Nanobody substitutions at a tryptophan-bearing surface of PemK

A tryptophan on a β-strand marks this site on the growth inhibitor PemK from Sphingomonas. Valines and an isoleucine lie nearby, with a helix to one side. The structures and binding effects described here are inferred by computation, and none has been observed experimentally.

PemK target: MTDFRPGALARVPFPYVDKNRLSHRPAVVVAVVPDGPEGPLLWVLMVTSAENPRWPGDIDVIDNHAAVGLPAPSLIRTAKIATVAARDAEWRGDIGPDLWAAVCERLGRHAQAWQSA

Starting nanobody: QVQLVESGGGLVQAGGSLRLSCAASGRPKNIVATGWFRQAQGKEREFVATIGWPNGSTYYTNSVKGRFTISRDDATNTVYLQMNSLKPEDTAIYYCAAGQLVKNPVRGLWVPIIYWGQGTQVTVSS

This is the structural model for those sequences.
Amino acid sequence: MTDFRPGALARVPFPYVDKNRLSHRPAVVVAVVPDGPEGPLLWVLMVTSAENPRWPGDIDVIDNHAAVGLPAPSLIRTAKIATVAARDAEWRGDIGPDLWAAVCERLGRHAQAWQSA
Amino acid sequence: QVQLVESGGGLVQAGGSLRLSCAASGRPKNIVATGWFRQAQGKEREFVATIGWPNGSTYYTNSVKGRFTISRDDATNTVYLQMNSLKPEDTAIYYCAAGQLVKNPVRGLWVPIIYWGQGTQVTVSS
């Protein structure tokens, strides 16, 4: 099992409702949560094609996608955290310190009541 | 310093319901997700449910799907676990956990910190 770190790029399962098989999508690891007999969980941000419609908070990975291990121009979707088992994930790289800082700053701007006065 | 306090545990008969609460103090910033985990006596802690920010996406372990619902109240900084149709195998200490992104003031690097509550006992009698 690969030891993931915050900022890692992984391939993770992404089930289709109309199919009996999983597809895999890129995701950015935000946090590793220790868990019991099935190993740790990952809280991740899904990565999608830059051809898809933008969501508020998306971070573009357009000119530098290959350098961070993404095969095509992509969007890091910071508005939606997903949970996956680390055992189901495959390490593919690291987004690097600049993108990681941008991700973390953008996650902080998703102000919810826990951050509001 | 984030502090998490669970409440709402207790003794309930099989088929009954309980609602657990997890309140966060200190007005924490950069919370990316909150979750519920449980530990039965003699077992390792296991995942139950998570809810992410900001859109509130949820994820459940298979054994609780359709019976448990995680939710949050942003006005009170509280995350809930509604547990319905309880079974004796749901007996455990239930822990709230939260992931916070914290910027190291010296190095400027962002790191995740996982905070855990003290736990609340749920006992389901047959």

Numbering is sequential along each chain, without an antibody scheme. Substitutions always belong to the nanobody, whose binding loops are CDR1 to CDR3. Each step is compared with the parent sequence, the best design up to that point.

Step 1. N30R and V32I alter CDR1, where Asn30 grazes target Gly108 and Gln115 and Val32 touches target Val30 and Ile81. Computed binding goes up, and both are retained. Arg30 packs against target Gly108 and hydrogen-bonds to the Cys104 backbone, while Ile32 meets target Val30 and Trp43. Longer side chains probably reach surface that was previously unused.

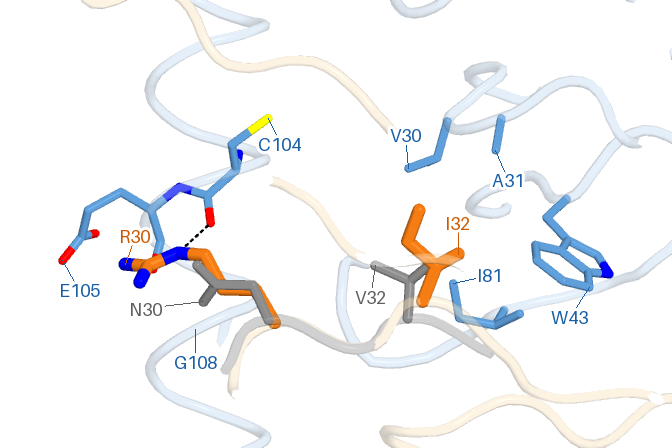
V32I and N30R near target Val30, Trp43, Cys104 and Gly108, with old side chains gray, new ones orange and target residues blue. Each close-up shows one of several predicted models, with close polar atoms joined by dashes; only those that persist from model to model count as bonds in the text.

Step 2. A33I, P54G and G99L change one residue in each CDR. Ala33 touches target Trp43, Pro54 touches target Ala79, Ile81 and His110, and Gly99 hardly reaches that tryptophan. The modelled interface improves, and all three enter the parent sequence. Ile33 covers target Trp43 and Ile81, Leu99 covers Ala31 and Trp43, and Gly54 makes little contact. The nanobody shifts, and Arg30 hydrogen-bonds to target Gln112. Burying the indole ring between aliphatic groups plausibly helps.

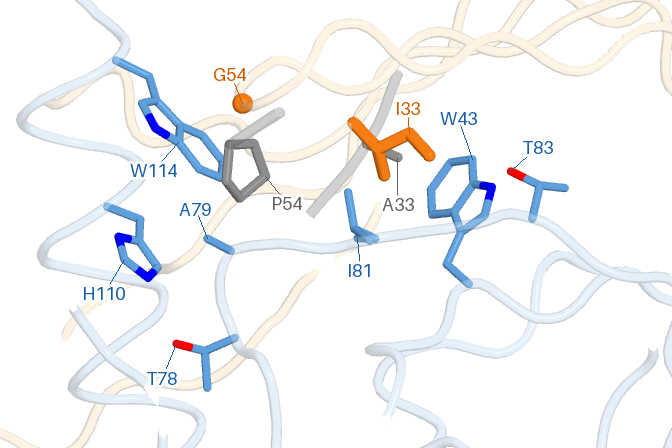
P54G and A33I with target Trp43, Ala79, Ile81 and His110.

Step 3. L99W and I114H replace CDR3 residues that rest on target Ala31 and Trp43, and on Val33, respectively. The pair is predicted to be severely damaging and is discarded. No reliable binding arrangement emerges, so crowding by tryptophan or a poorly suited polar histidine can only be conjectured.

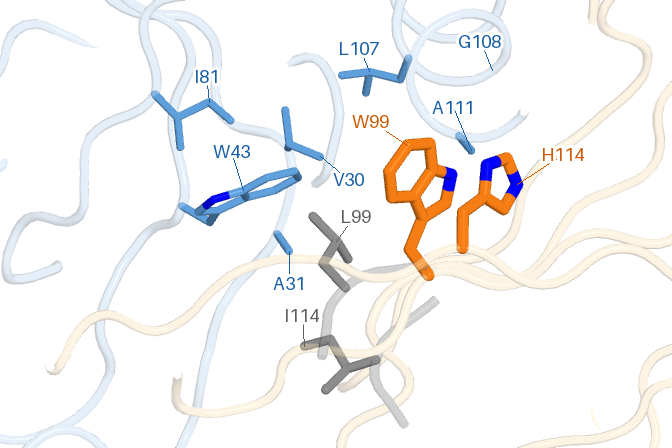
L99W and I114H with target Val30, Ala31 and Trp43.

Step 4. G52V enlarges a CDR2 glycine that skims target Ile81. It accompanies P112L and I114L in CDR3, where Pro112 contacts target Trp100 and Cys104 and Ile114 contacts Val33. Computed binding goes down sharply, leaving the parent sequence unchanged. Val52 packs on target Ile81, Leu112 on Val30 and Trp100, and Leu114 on Val33 and Trp43. However, Arg30 loses target Gln112 and Ile32 loses Ile81, suggesting that the added bulk displaces CDR1.

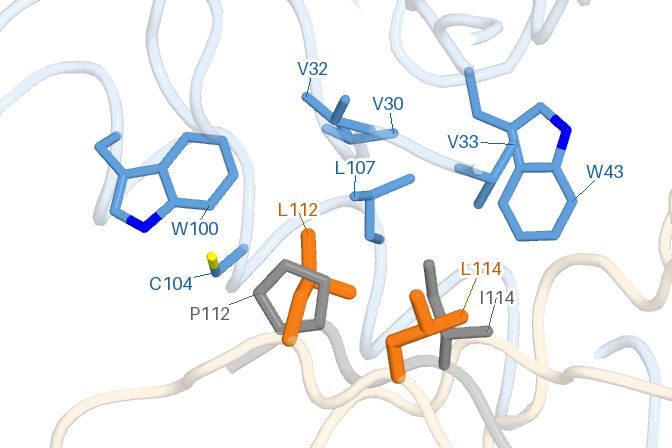
I114L and P112L with target Val30, Val33, Trp43 and Trp100.

Step 5. K29F and T34A in CDR1 are combined with I114L. Lys29 lies against target Gln115, Thr34 has no stable partner, and Ile114 touches target Val33. The modelled interaction gets weaker, and the set is dropped. Phe29 and Ala34 make only glancing contacts, while Leu114 again adds target Trp43. Hydrogen bonds from Arg30 and Ser57 to the target disappear, perhaps outweighing that gain.

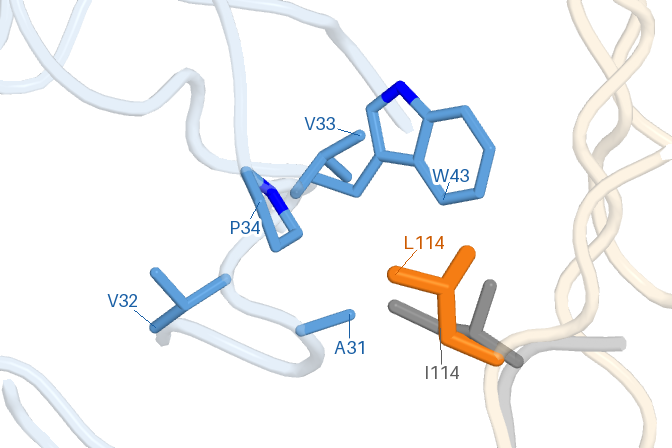
I114L with target Val33 and Trp43.

Step 6. Y59F, L101R and I114A affect Tyr59 of CDR2, which touches target Thr83, Leu101 of CDR3, which touches target Cys104, Leu107 and Gly108, and Ile114 beside target Val33. The combination is computed to be highly unfavorable and is rejected. The complex cannot be modelled with confidence, although burying a charge against a nonpolar helix face could be costly.

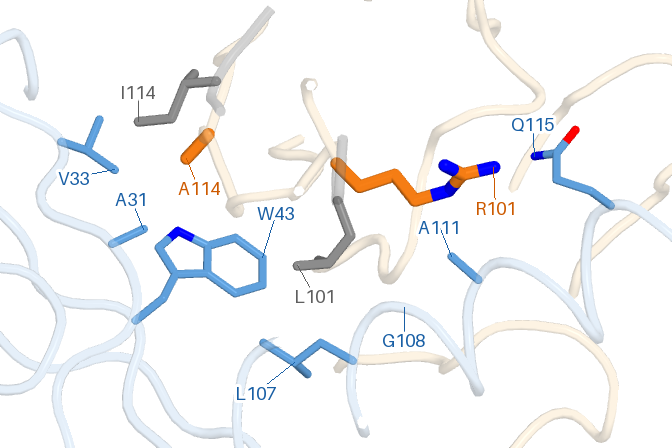
L101R and I114A with target Val33, Leu107 and Gly108.

Step 7. L99M and L101V exchange the leucines facing target Ala31 and Trp43 and the helix around target Leu107. The modelled interface deteriorates greatly, so neither is kept. Met99 adds target Val30, while Val101 and Pro112 both lose target Cys104. These modest differences do not readily explain so large an effect.

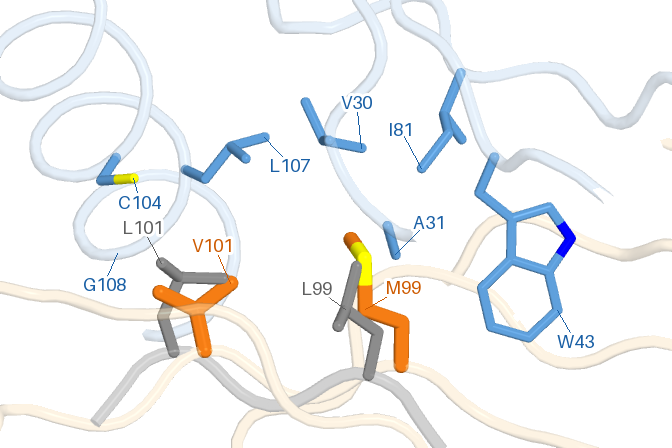
L99M and L101V with target Val30, Trp43, Cys104 and Leu107.

Step 8. R30I, T50I and Y59H replace Arg30, which spans target Gly108, Ala111 and Gln112, and two CDR2 residues. Thr50 touches target Trp43 and hydrogen-bonds to Thr83, on which Tyr59 also rests. Computed binding goes down, and the parent sequence stands. The nanobody moves, and His59 bonds to the target Thr83 backbone. Neither isoleucine can supply its predecessor's side-chain hydrogen bond, a likely cost.

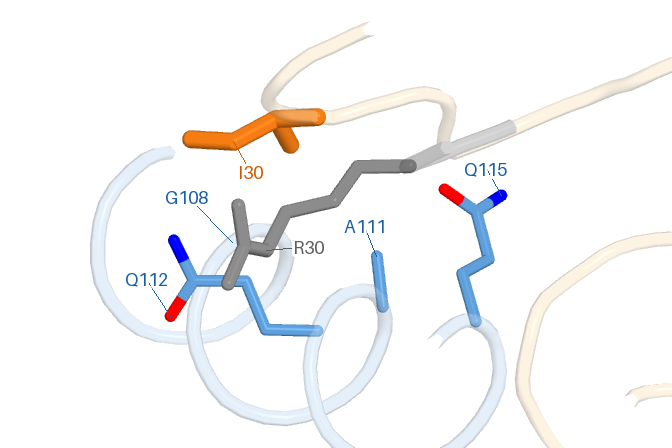
R30I with target Gly108, Ala111 and Gln112.

Step 9. G52K, G54L and P112V replace two CDR2 glycines, in faint contact with target Ile81 and Trp114, and the proline on target Trp100 and Cys104. The set is predicted to be very damaging and is not retained. No dependable structure results. The loop may need glycine's small size or backbone freedom, but this remains speculative.

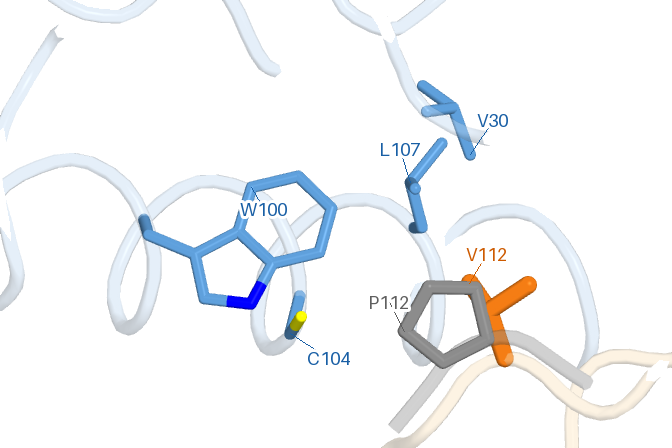
P112V with target Val30, Trp100 and Cys104.

Step 10. R30W and I31A accompany P112V. Arg30 bonds to target Gln112, the Ile31 backbone bonds to target Gln115, and Pro112 touches target Trp100 and Cys104. The modelled interaction gets much weaker, and all three are discarded. The nanobody is repositioned, with Trp30 on target His110, Ala111 and Gln115 and Val112 on Pro6, Ala31 and Trp100. Both glutamine bonds vanish, probably loosening CDR1 despite a new salt bridge from Lys103 to target Glu105.

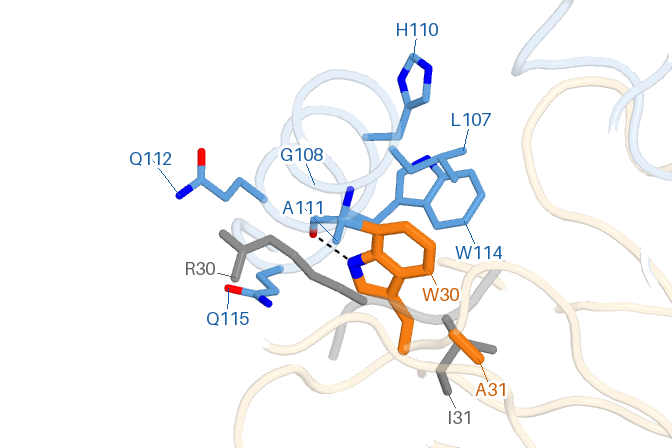
R30W and I31A with target His110, Ala111, Gln112 and Gln115.

Step 11. K29I, R30P and L101F alter residues along the target helix, respectively contacting Gln115, Gly108 to Gln112, and Cys104 to Gly108. They are computed to be unfavorable and are set aside. Phe101 reaches target Val30, but Ile29 makes little contact and Pro30 keeps only target Ala111. Proline cannot donate hydrogen bonds and may distort the loop, since Ile31 also loses its bond to target Gln115.

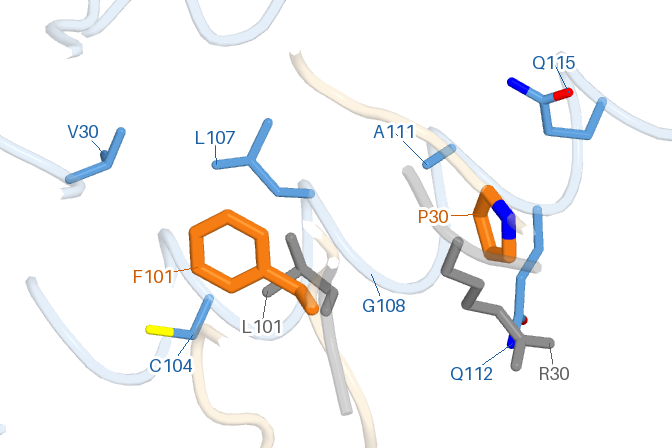
L101F and R30P with target Val30, Cys104, Leu107 and Ala111.

Step 12. I31T, S57Y and A98D change Ile31, bonded through its backbone to target Gln115, Ser57 of CDR2, bonded to the target Ile81 backbone, and Ala98 of CDR3, which brushes target Trp43. The modelled interface deteriorates, so the parent sequence remains. Thr31 preserves its bond, Tyr57 trades the serine's bond for packing on target Tyr16, and Asp98 has no stable partner. Arg30 also loses its bond to target Gln112, so weaker polar anchoring may be responsible.

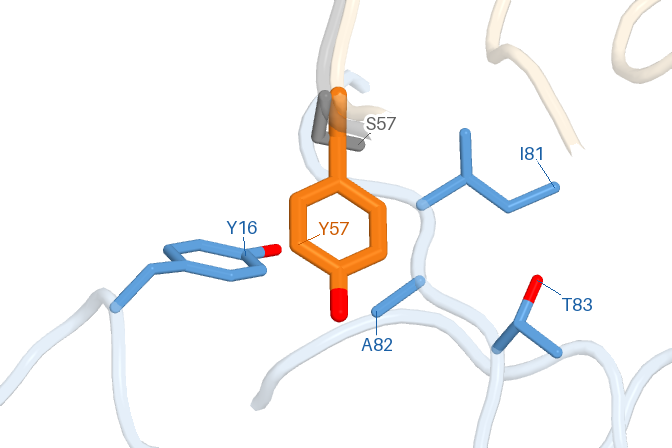
S57Y with target Tyr16 and Ile81.

Step 13. L101A, L109K and P112L all fall in CDR3. Leu101 covers target Cys104, Leu107 and Gly108, Leu109 has no lasting contact, and Pro112 touches target Trp100 and Cys104. The trio is predicted to be advantageous and joins the parent sequence. Ala101 largely withdraws and Lys109 remains free, while Leu112 spans target Val30, Trp100, Cys104 and Leu107. P112L accompanied a large loss in step 4, so the smaller residue at 101 may be making room for it, though no variant isolates this pairing.

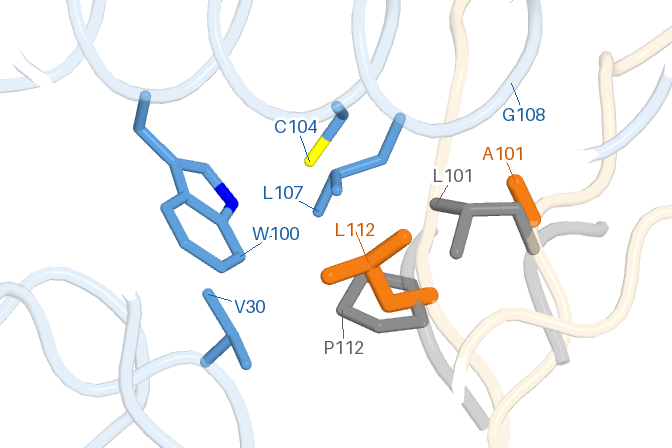
P112L and L101A with target Val30, Trp100, Cys104 and Leu107.

Step 14. I31V and L99A shorten Ile31, with its backbone bond to target Gln115, and Leu99, now covering target Val30, Ala31 and Trp43. Computed binding goes down steeply, and both are rejected. Val31 loses steady contact and Ala99 retains only target Trp43, probably leaving the strands poorly covered.

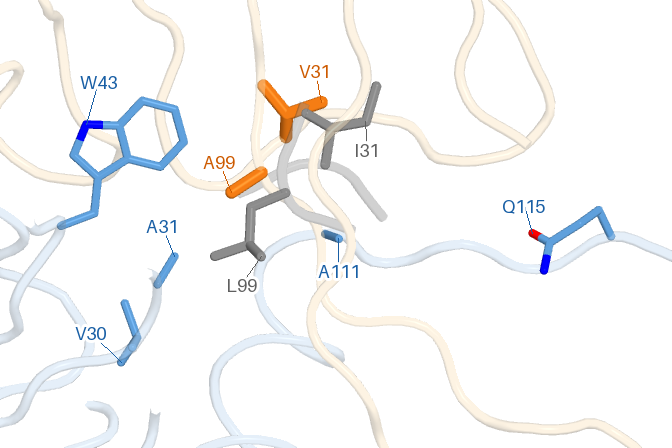
L99A and I31V with target Val30, Ala31, Trp43 and Gln115.

Step 15. R30Y, G54V and L99I replace Arg30, now packed on target Gly108 and Gln112, Gly54 near target Trp114, and Leu99 over target Val30, Ala31 and Trp43. The change is computed to be strongly unfavorable and is dropped. Tyr30 keeps a backbone bond to target Gln115, and Val54 gains target Ala79, Ile81 and His110. Like alanine, Ile99 retains only target Trp43, suggesting that side-chain shape matters as well as hydrophobicity.

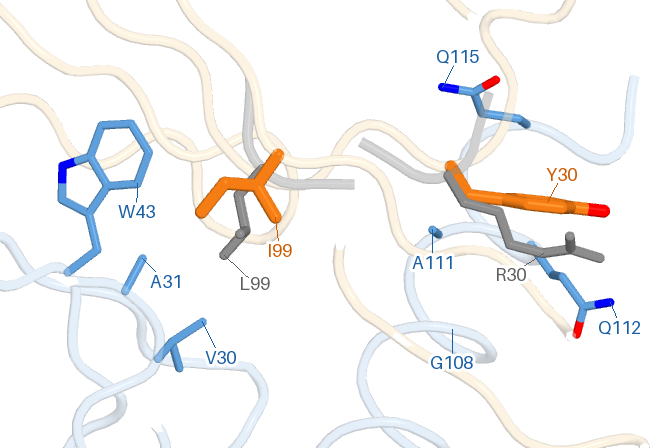
R30Y and L99I with target Ala31, Trp43, Ala111 and Gln112.

Step 16. K29F, I32L and G52N alter Lys29, now barely reaching target Gln115 and Ala117, Ile32 on target Leu107, and Gly52 near target Ile81. The modelled interaction gets weaker, and the parent sequence is kept. Leu32 adds target Ile81, Ala111 and Trp114, while Phe29 and Asn52 make little contact. Framework Phe47 loses its backbone bond to target Asp35, which may offset the extra packing.

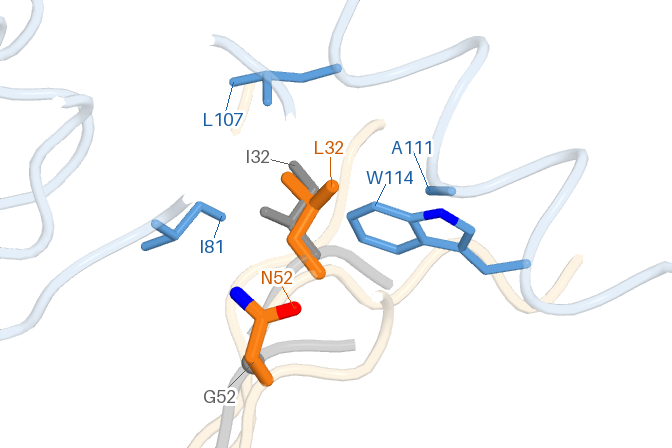
I32L and G52N with target Ile81, Leu107, Ala111 and Trp114.

The best design is that of step 13, carrying N30R, V32I, A33I, P54G, G99L, L101A, L109K and P112L. Its interface is confidently modelled, and its predicted binding is far stronger than that of the starting nanobody.

Final nanobody: QVQLVESGGGLVQAGGSLRLSCAASGRPKRIIITGWFRQAQGKEREFVATIGWGNGSTYYTNSVKGRFTISRDDATNTVYLQMNSLKPEDTAIYYCAALQAVKNPVRGKWVLIIYWGQGTQVTVSS

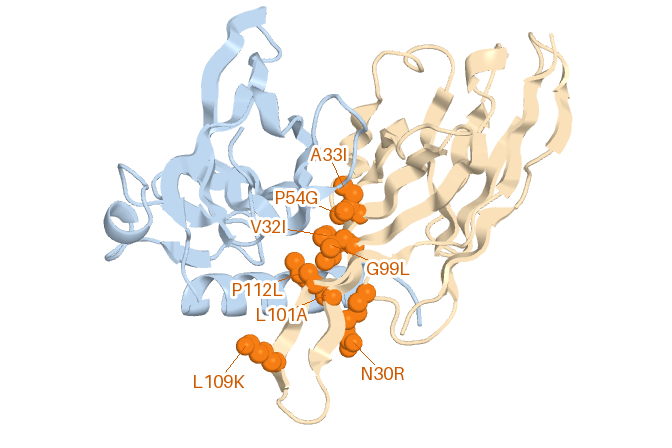
The final complex, with the target pale blue, the nanobody pale orange and side chains that differ from the start as orange spheres.

The predictions favor aliphatic cover of target Trp43 and its neighbours Val30, Ala31 and Ile81, supplied by nanobody Ile33 and Leu99. On the target helix, they favor Leu112, paired with a small Ala101, against Trp100, Cys104 and Leu107, with Ile32 also on Leu107 and Arg30 along Gly108 and Gln112. Hydrogen bonds secure the margins, from the CDR1 backbone to target Gln115, Thr50 to target Thr83, Ser57 to target Ile81, and the framework backbone to target Asp35 and Gly36.

The predictions disfavor combinations that replace Leu99 or Arg30, enlarge Gly52 or Gly54, put an aromatic or charged residue at 101, or trade hydrogen bonds for extra packing. Because substitutions were always made together, these preferences are inferences from groups rather than established effects of single residues.